The target is the bacterial thiamine biosynthesis protein ThiS: MIVIEVRFFGGQHLFTRRLSPEIARALPMVTLPDGATVEDLLRLLNISTGEGRPLVSVNRFLQRENAPLADGDRVQLMVTVAGGAH

The starting nanobody, numbered sequentially along its chain, is: QVQLQESGGGLVQAGGSLRLSCAASGTFFSGKTMGWYRQAPGKQREWVAGIDSDGDTIYADFVKGRFTISRDNAKNTVFLQMNSLKPEDTAVYYCNRVRLGGGGASGPWGKGTQVTVSS

The predicted pose of the binder on its target:
Amino acid sequence: MIVIEVRFFGGQHLFTRRLSPEIARALPMVTLPDGATVEDLLRLLNISTGEGRPLVSVNRFLQRENAPLADGDRVQLMVTVAGGAH
Amino acid sequence: QVQLQESGGGLVQAGGSLRLSCAASGTFFSGKTMGWYRQAPGKQREWVAGIDSDGDTIYADFVKGRFTISRDNAKNTVFLQMNSLKPEDTAVYYCNRVRLGGGGASGPWGKGTQVTVSS
Repeated sequence: MIVIEVRFFGGQHLFTRRLSPEIARALPMVTLPDGATVEDLLRLLNISTGEGRPLVSVNRFLQRENAPLADGDRVQLMVTVAGGAH
Repeated sequence: QVQLQESGGGLVQAGGSLRLSCAASGTFFSGKTMGWYRQAPGKQREWVAGIDSDGDTIYADFVKGRFTISRDNAKNTVFLQMNSLKPEDTAVYYCNRVRLGGGGASGPWGKGTQVTVSS
């Protein structure tokens, strides 16, 4: 298992589905299996992994690929404004 | 009427440093996520770095730890310290509110500040 920190950059609320109570209570800390990737995180948070997904940073740098995460990583999620809907 | 004013660019040799500044109106700046973009000739404007109102930061991958964004909320100013400059960093640099994603930004843009890095 790995433990990462998840933040929402810019104070923005993501327009995502509900988190489970267990996940919501543990924020900003999120526990994932060893070898978990960025897309695995997004799925756990009930966030789209397709078009319209948030931009993701790992340790303060944008990560555009579905990269593996490591224990202690700091992940920031940032709402995209394509199409201007919020 | 002037919402954004970038400054601090210039001509510098590779490996050199520059510090960019951007003064904004308080209503444009206050409580907002601010950032730097750049545009080289013939290329689309690309995001470089962002800083939210709490001071948290994100950088484009190509920065590789060479640039540092900061802000002074009392002066409505955002800065970009650029170190270890490369010829590939040659561009006009702009500040703005951060608008990431595929949508075209229709907001105001300043004149920018030219950064030229010679090899």

Nothing here is measured: every structure and outcome is a computed prediction.

## Variant 1

In the binder's CDR2, T57 hydrogen-bonds to target R60 and Q76, and I58 rests against F9, S57, L62 and Q76. CDR3's G102 has no lasting contact. Relative to the running best, T57Y/I58L/G102N is predicted to bind about the same, so the start is retained. Y57 keeps the backbone hydrogen bonds and L58 still covers target F9, which may explain the tolerance.

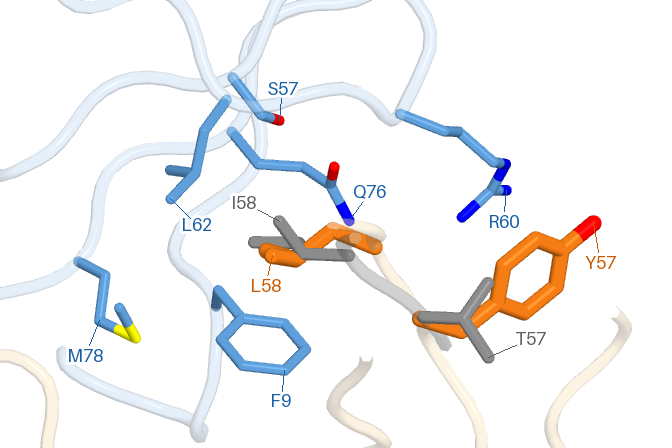
I58L and T57Y near target F9, R60 and Q76, with old side chains gray, new ones orange and target residues blue. These views use one predicted model apiece and draw its polar contacts as dashes; some don't hold up in repeat predictions, and the text doesn't count them.

## Variant 2

D56F/I58L repeats the leucine and replaces an aspartate that forms salt bridges with target R60 and R74 and a hydrogen bond with Q76. This variant is predicted to perform far worse than the running best. No reliable pose emerges. Since leucine is tolerated in variant 1, the lost negative charge is the likelier cause.

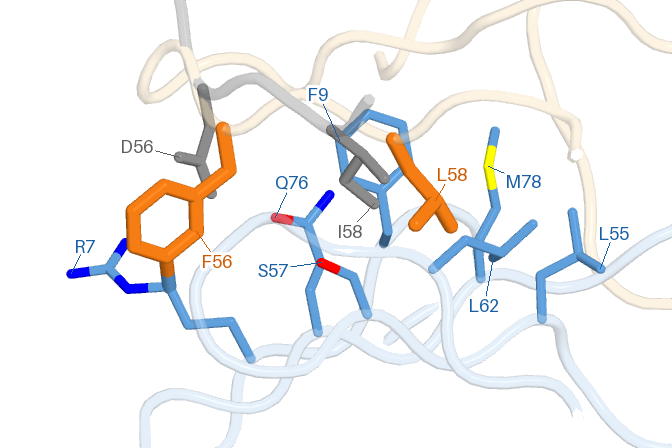
I58L and D56F near target R7, F9 and Q76.

## Variant 3

D56S/T57L/Y59F changes three binder residues that contact target R60; Y59 also pairs with the backbone of target L62 and leans on F61. After these replacements, the predicted affinity is lower. The binder's placement is uncertain. Serine cannot form salt bridges, which again suggests position 56, though its effect is not isolated.

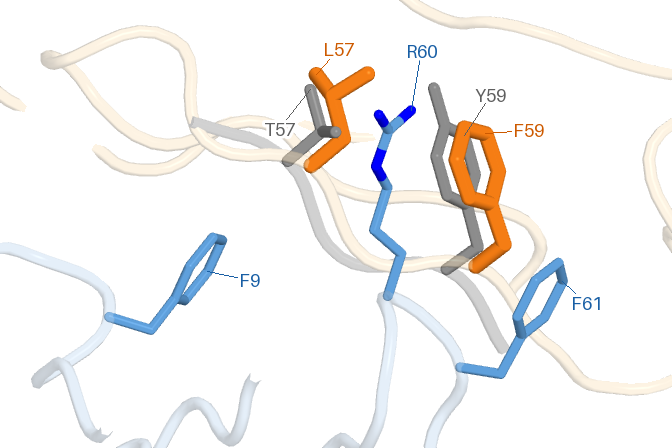
Y59F and T57L near target F9, R60 and F61.

## Variant 4

Binder D52 lies against target F9 and hydrogen-bonds to the G10 backbone, I58 also covers F9, and G101 grazes target L55 and T80. D52S/I58T/G101Y is expected to make binding far weaker than the running best's. There is no dependable pose to inspect, but the smaller side chains at 52 and 58 may leave target F9 poorly covered.

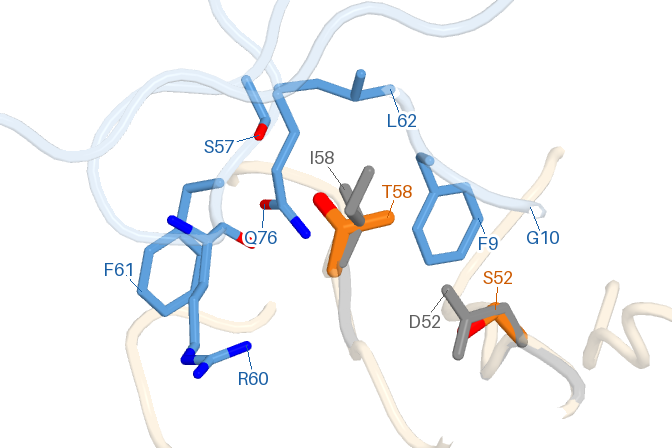
I58T and D52S, laid onto the earlier design's pose, near target F9, G10 and L62.

## Variant 5

T33H/T57D alters the CDR1 threonine touching target F9 and the CDR2 threonine bonded to target R60 and Q76. The computed verdict is a loss. H33 still meets F9 and D57 forms a salt bridge with R60, but the pose shifts: binder D52 loses its packing against target G10, and D56 trades target R60 and Q76 for R7. The bulkier histidine may force this movement.

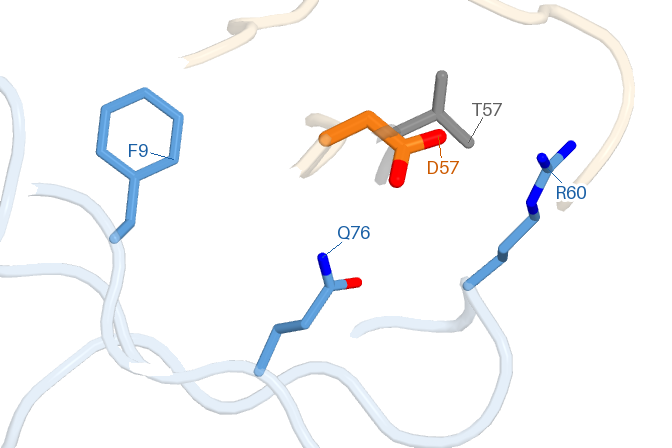
T57D near target F9, R60 and Q76.

## Variant 6

D56Y/Y59D replaces the aspartate paired with target R60 and R74 and the ring lying on target F61. Modelled binding is far worse than that of the running best. No trustworthy pose results. An aspartate at 59 apparently cannot substitute for one at 56, and it sacrifices an aromatic surface too.

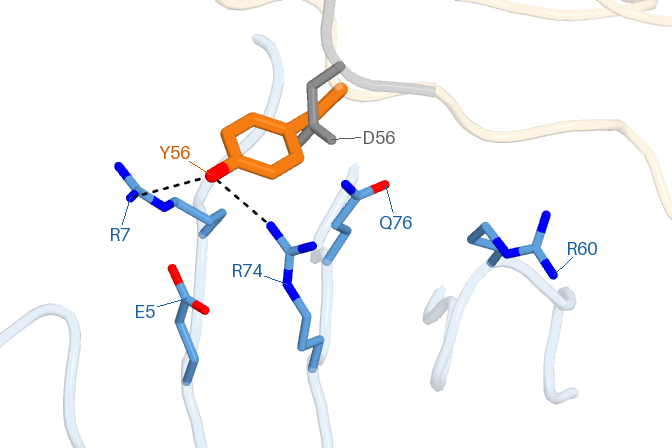
D56Y near target R7, R60, R74 and Q76.

## Variant 7

Binder T33 touches target F9, while G102 has no stable partner. Relative to the running best, T33P/G102R is predicted to bind better, and both replacements carry forward. P33 stays against F9, binder V98 joins it there, and R102 forms a salt bridge with target E51. Either the fuller nonpolar enclosure or the new charge pair could be responsible.

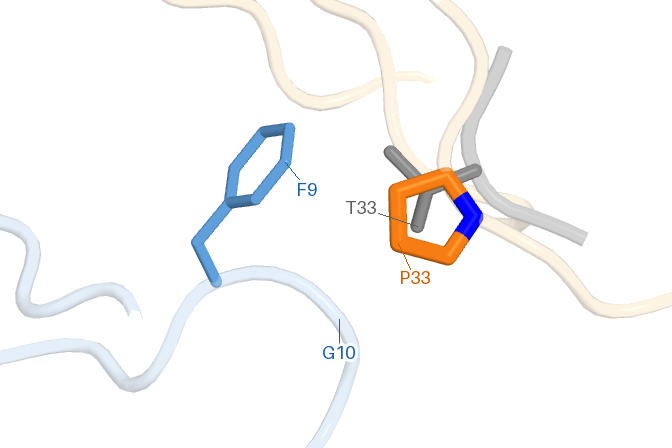
T33P near target F9 and G10.

## Variant 8

I51K/T57D changes an isoleucine that only brushes target F9 and the threonine bonded to target R60 and Q76. The variant is predicted to outperform the running best and takes its place. K51 remains peripheral, D57 pairs with R60, and binder D56 again trades R60 and Q76 for target R7. Engaging more arginines may help, but variant 5 shares that arrangement, so the accompanying replacements probably matter.

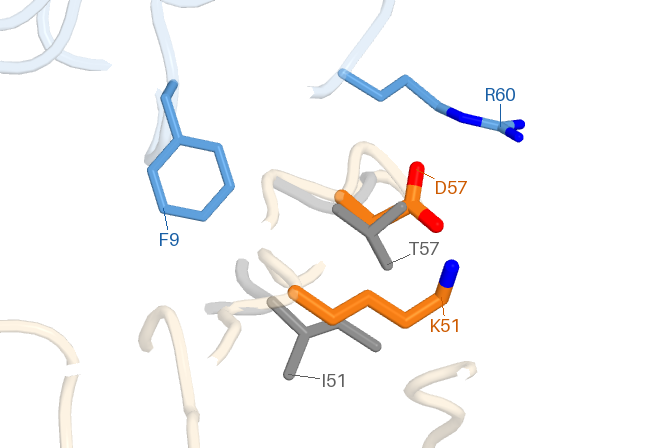
T57D and I51K near target F9 and R60.

## Variant 9

K51Y/R99Q replaces residues in faint contact with target F9 and V81, respectively. Afterward, the computed affinity is far lower. The binder cannot be placed reliably, and such slight original contacts do not explain the drop.

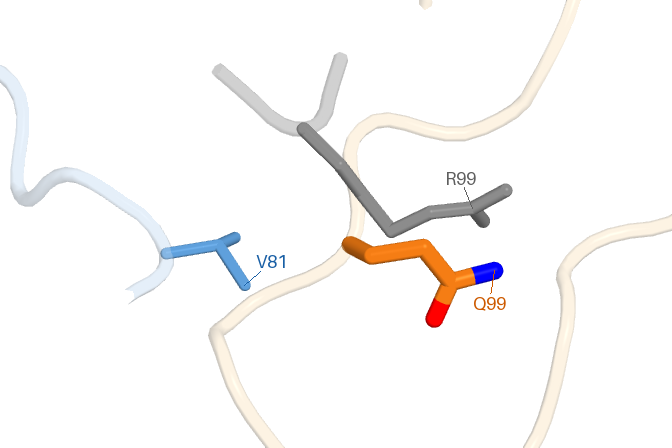
R99Q, laid onto the earlier design's pose, near target V81.

## Variant 10

Binder P33 sits against target F9, whereas S106 has no persistent contact. P33D/S106N is expected to leave the binder far weaker than the running best. D33 only skims target F9 and G10, N106 stays free, and binder D56 and L100 lose target R7 and L55, respectively. A carboxylate, which needs water or polar partners, probably fits poorly against the phenyl ring.

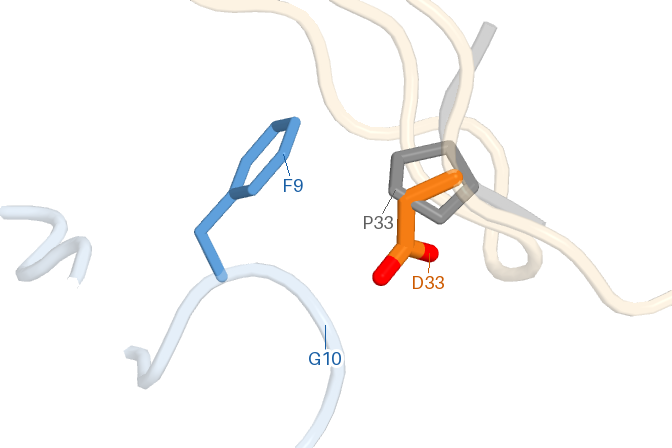
P33D near target F9 and G10.

## Variant 11

I58V/R99S/G101A shortens the isoleucine lodged among target F9, S57, L62 and Q76, and changes two residues grazing target V81. The prediction is a large loss. V58 reaches target M78 but gives up L62 and Q76. A101 meets target T80, while binder L100 loses its backbone hydrogen bond to V81. Looser packing and a displaced CDR3 may both contribute.

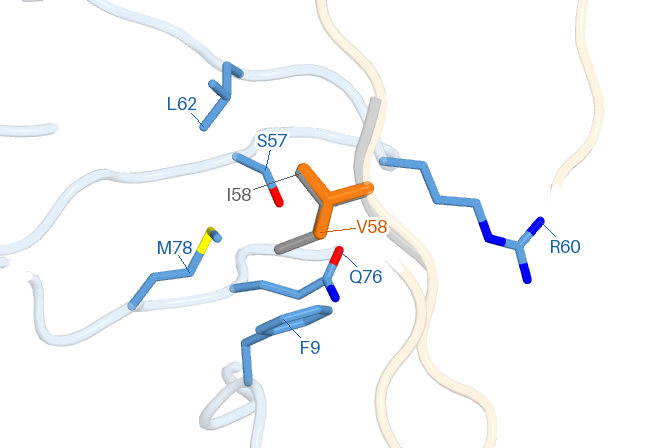
I58V near target F9, L62, Q76 and M78.

## Variant 12

D52E/D57I lengthens the aspartate beside target F9 and G10 and replaces the one paired with target R60. Predicted binding is far worse than that of the running best. E52 keeps its hydrogen bond to G10 but not its packing there, and I57 touches R60 without a charge. Binder D56 also loses target R7, and L100 its bond to target V81, suggesting a disturbance across the interface.

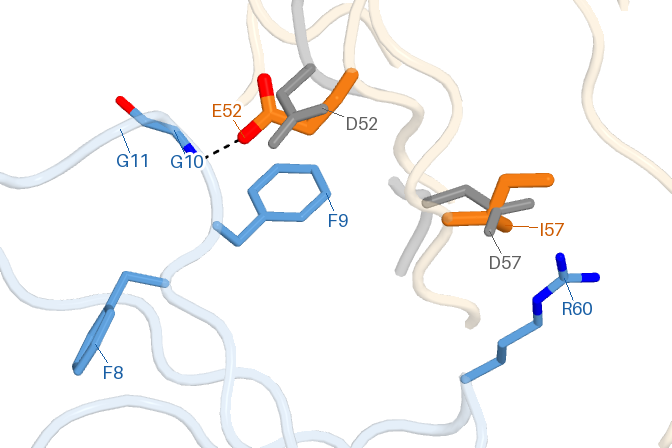
D52E and D57I near target F9, G10 and R60.

## Variant 13

D57T/G104T/S106P restores threonine in place of the aspartate paired with target R60 and changes two CDR3 residues lacking stable contacts. The modelled affinity is higher, making this the running best. T57's backbone hydrogen-bonds to target Q76. T104 and P106 touch the target only lightly, near G83, but binder G103 gains a backbone hydrogen bond with target G84. Threonine and proline restrict backbone motion and may hold the loop in a shape suited to this pairing.

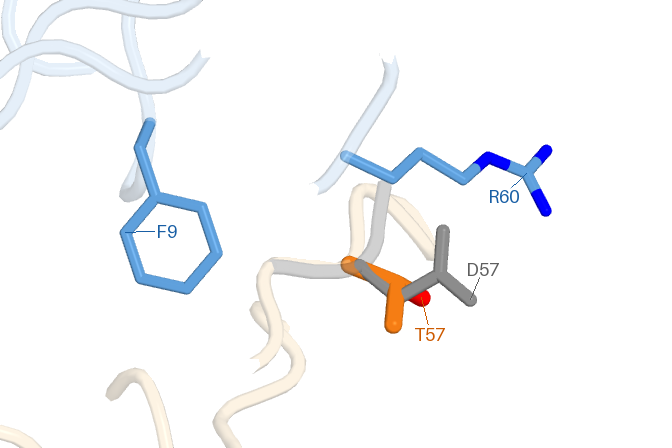
D57T near target F9 and R60.

## Variant 14

Binder G50 brushes target F9, while L100 nestles among target L55, M78 and A85 and pairs with the V81 backbone. G50A/L100V is predicted to weaken binding greatly relative to the running best. Both new side chains press on F9, V100 leaves L55, V81 and A85, and binder V98 loses F9 and M78. The added methyl may crowd V98 out, or valine may be too short for leucine's site.

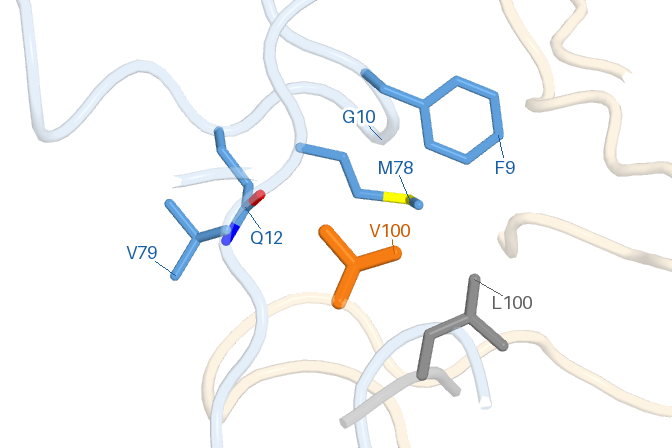
L100V, with the old binder laid onto the new pose, near target F9, Q12 and M78.

## Variant 15

R102A/G103N replaces an arginine now only grazing target E51 and G84, and a glycine whose backbone bonds to target G84 and H86. The computed verdict is a large loss. Neither new residue holds a contact, and binder Y37, R99 and L100 lose their interactions with target A85. Glycine may permit a loop shape that asparagine disfavors, although losing the arginine could also matter.

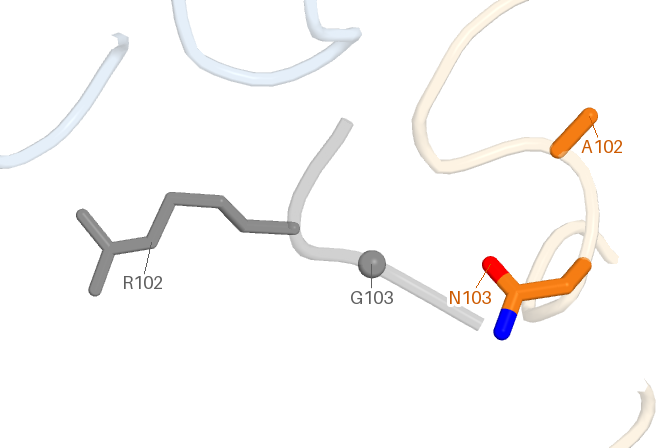
G103N and R102A, with the old binder laid onto the new pose and no target residue near enough to draw.

## Variant 16

I58F/R99N enlarges the isoleucine among target F9, S57, L62 and Q76, and replaces an arginine whose backbone now pairs with target A85. The variant is predicted to perform far worse than the running best. No credible pose is found. Phenylalanine may overfill the site, but every variant replacing binder R99 also fares badly, so the cause remains open.

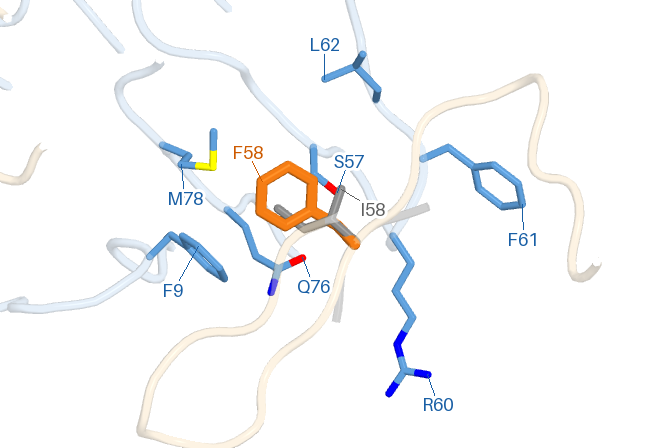
I58F near target F9, S57, L62 and Q76.

## What the predictions favor

The overall best is variant 13, predicted to bind far better than the start. It carries T33P/I51K/G102R/G104T/S106P: QVQLQESGGGLVQAGGSLRLSCAASGTFFSGKPMGWYRQAPGKQREWVAGKDSDGDTIYADFVKGRFTISRDNAKNTVFLQMNSLKPEDTAVYYCNRVRLGRGTAPGPWGKGTQVTVSS

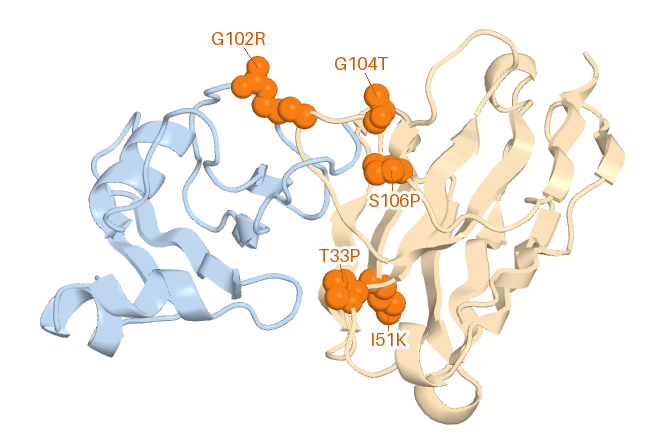
The whole final complex, with the target pale blue, the binder pale orange and side chains differing from the start as orange spheres.

The predictions favor a snug, largely nonpolar enclosure of target F9 by binder P33, I58 and V98, with a short aspartate at 52 bonding to target G10. Position 58 appears to need a medium aliphatic side chain, isoleucine or leucine. Binder W47 and Y59 lay aromatic rings on target L62 and F61, and leucine at 100 spans target L55, M78 and A85.

They also favor a negative charge at binder position 56, facing target R7 and R74, while 57 is more permissive. Backbone pairing completes the interface: binder Y59 with target R60 and L62, and CDR3 with target V81 and G83 through H86.

The changes to avoid appear to be neutralizing binder D56, putting charge or bulk at 33, resizing 52, 58 or 100, crowding position 50, and disturbing R99 or the R102–G103 segment. Because the replacements come in groups, each of these preferences is an inference.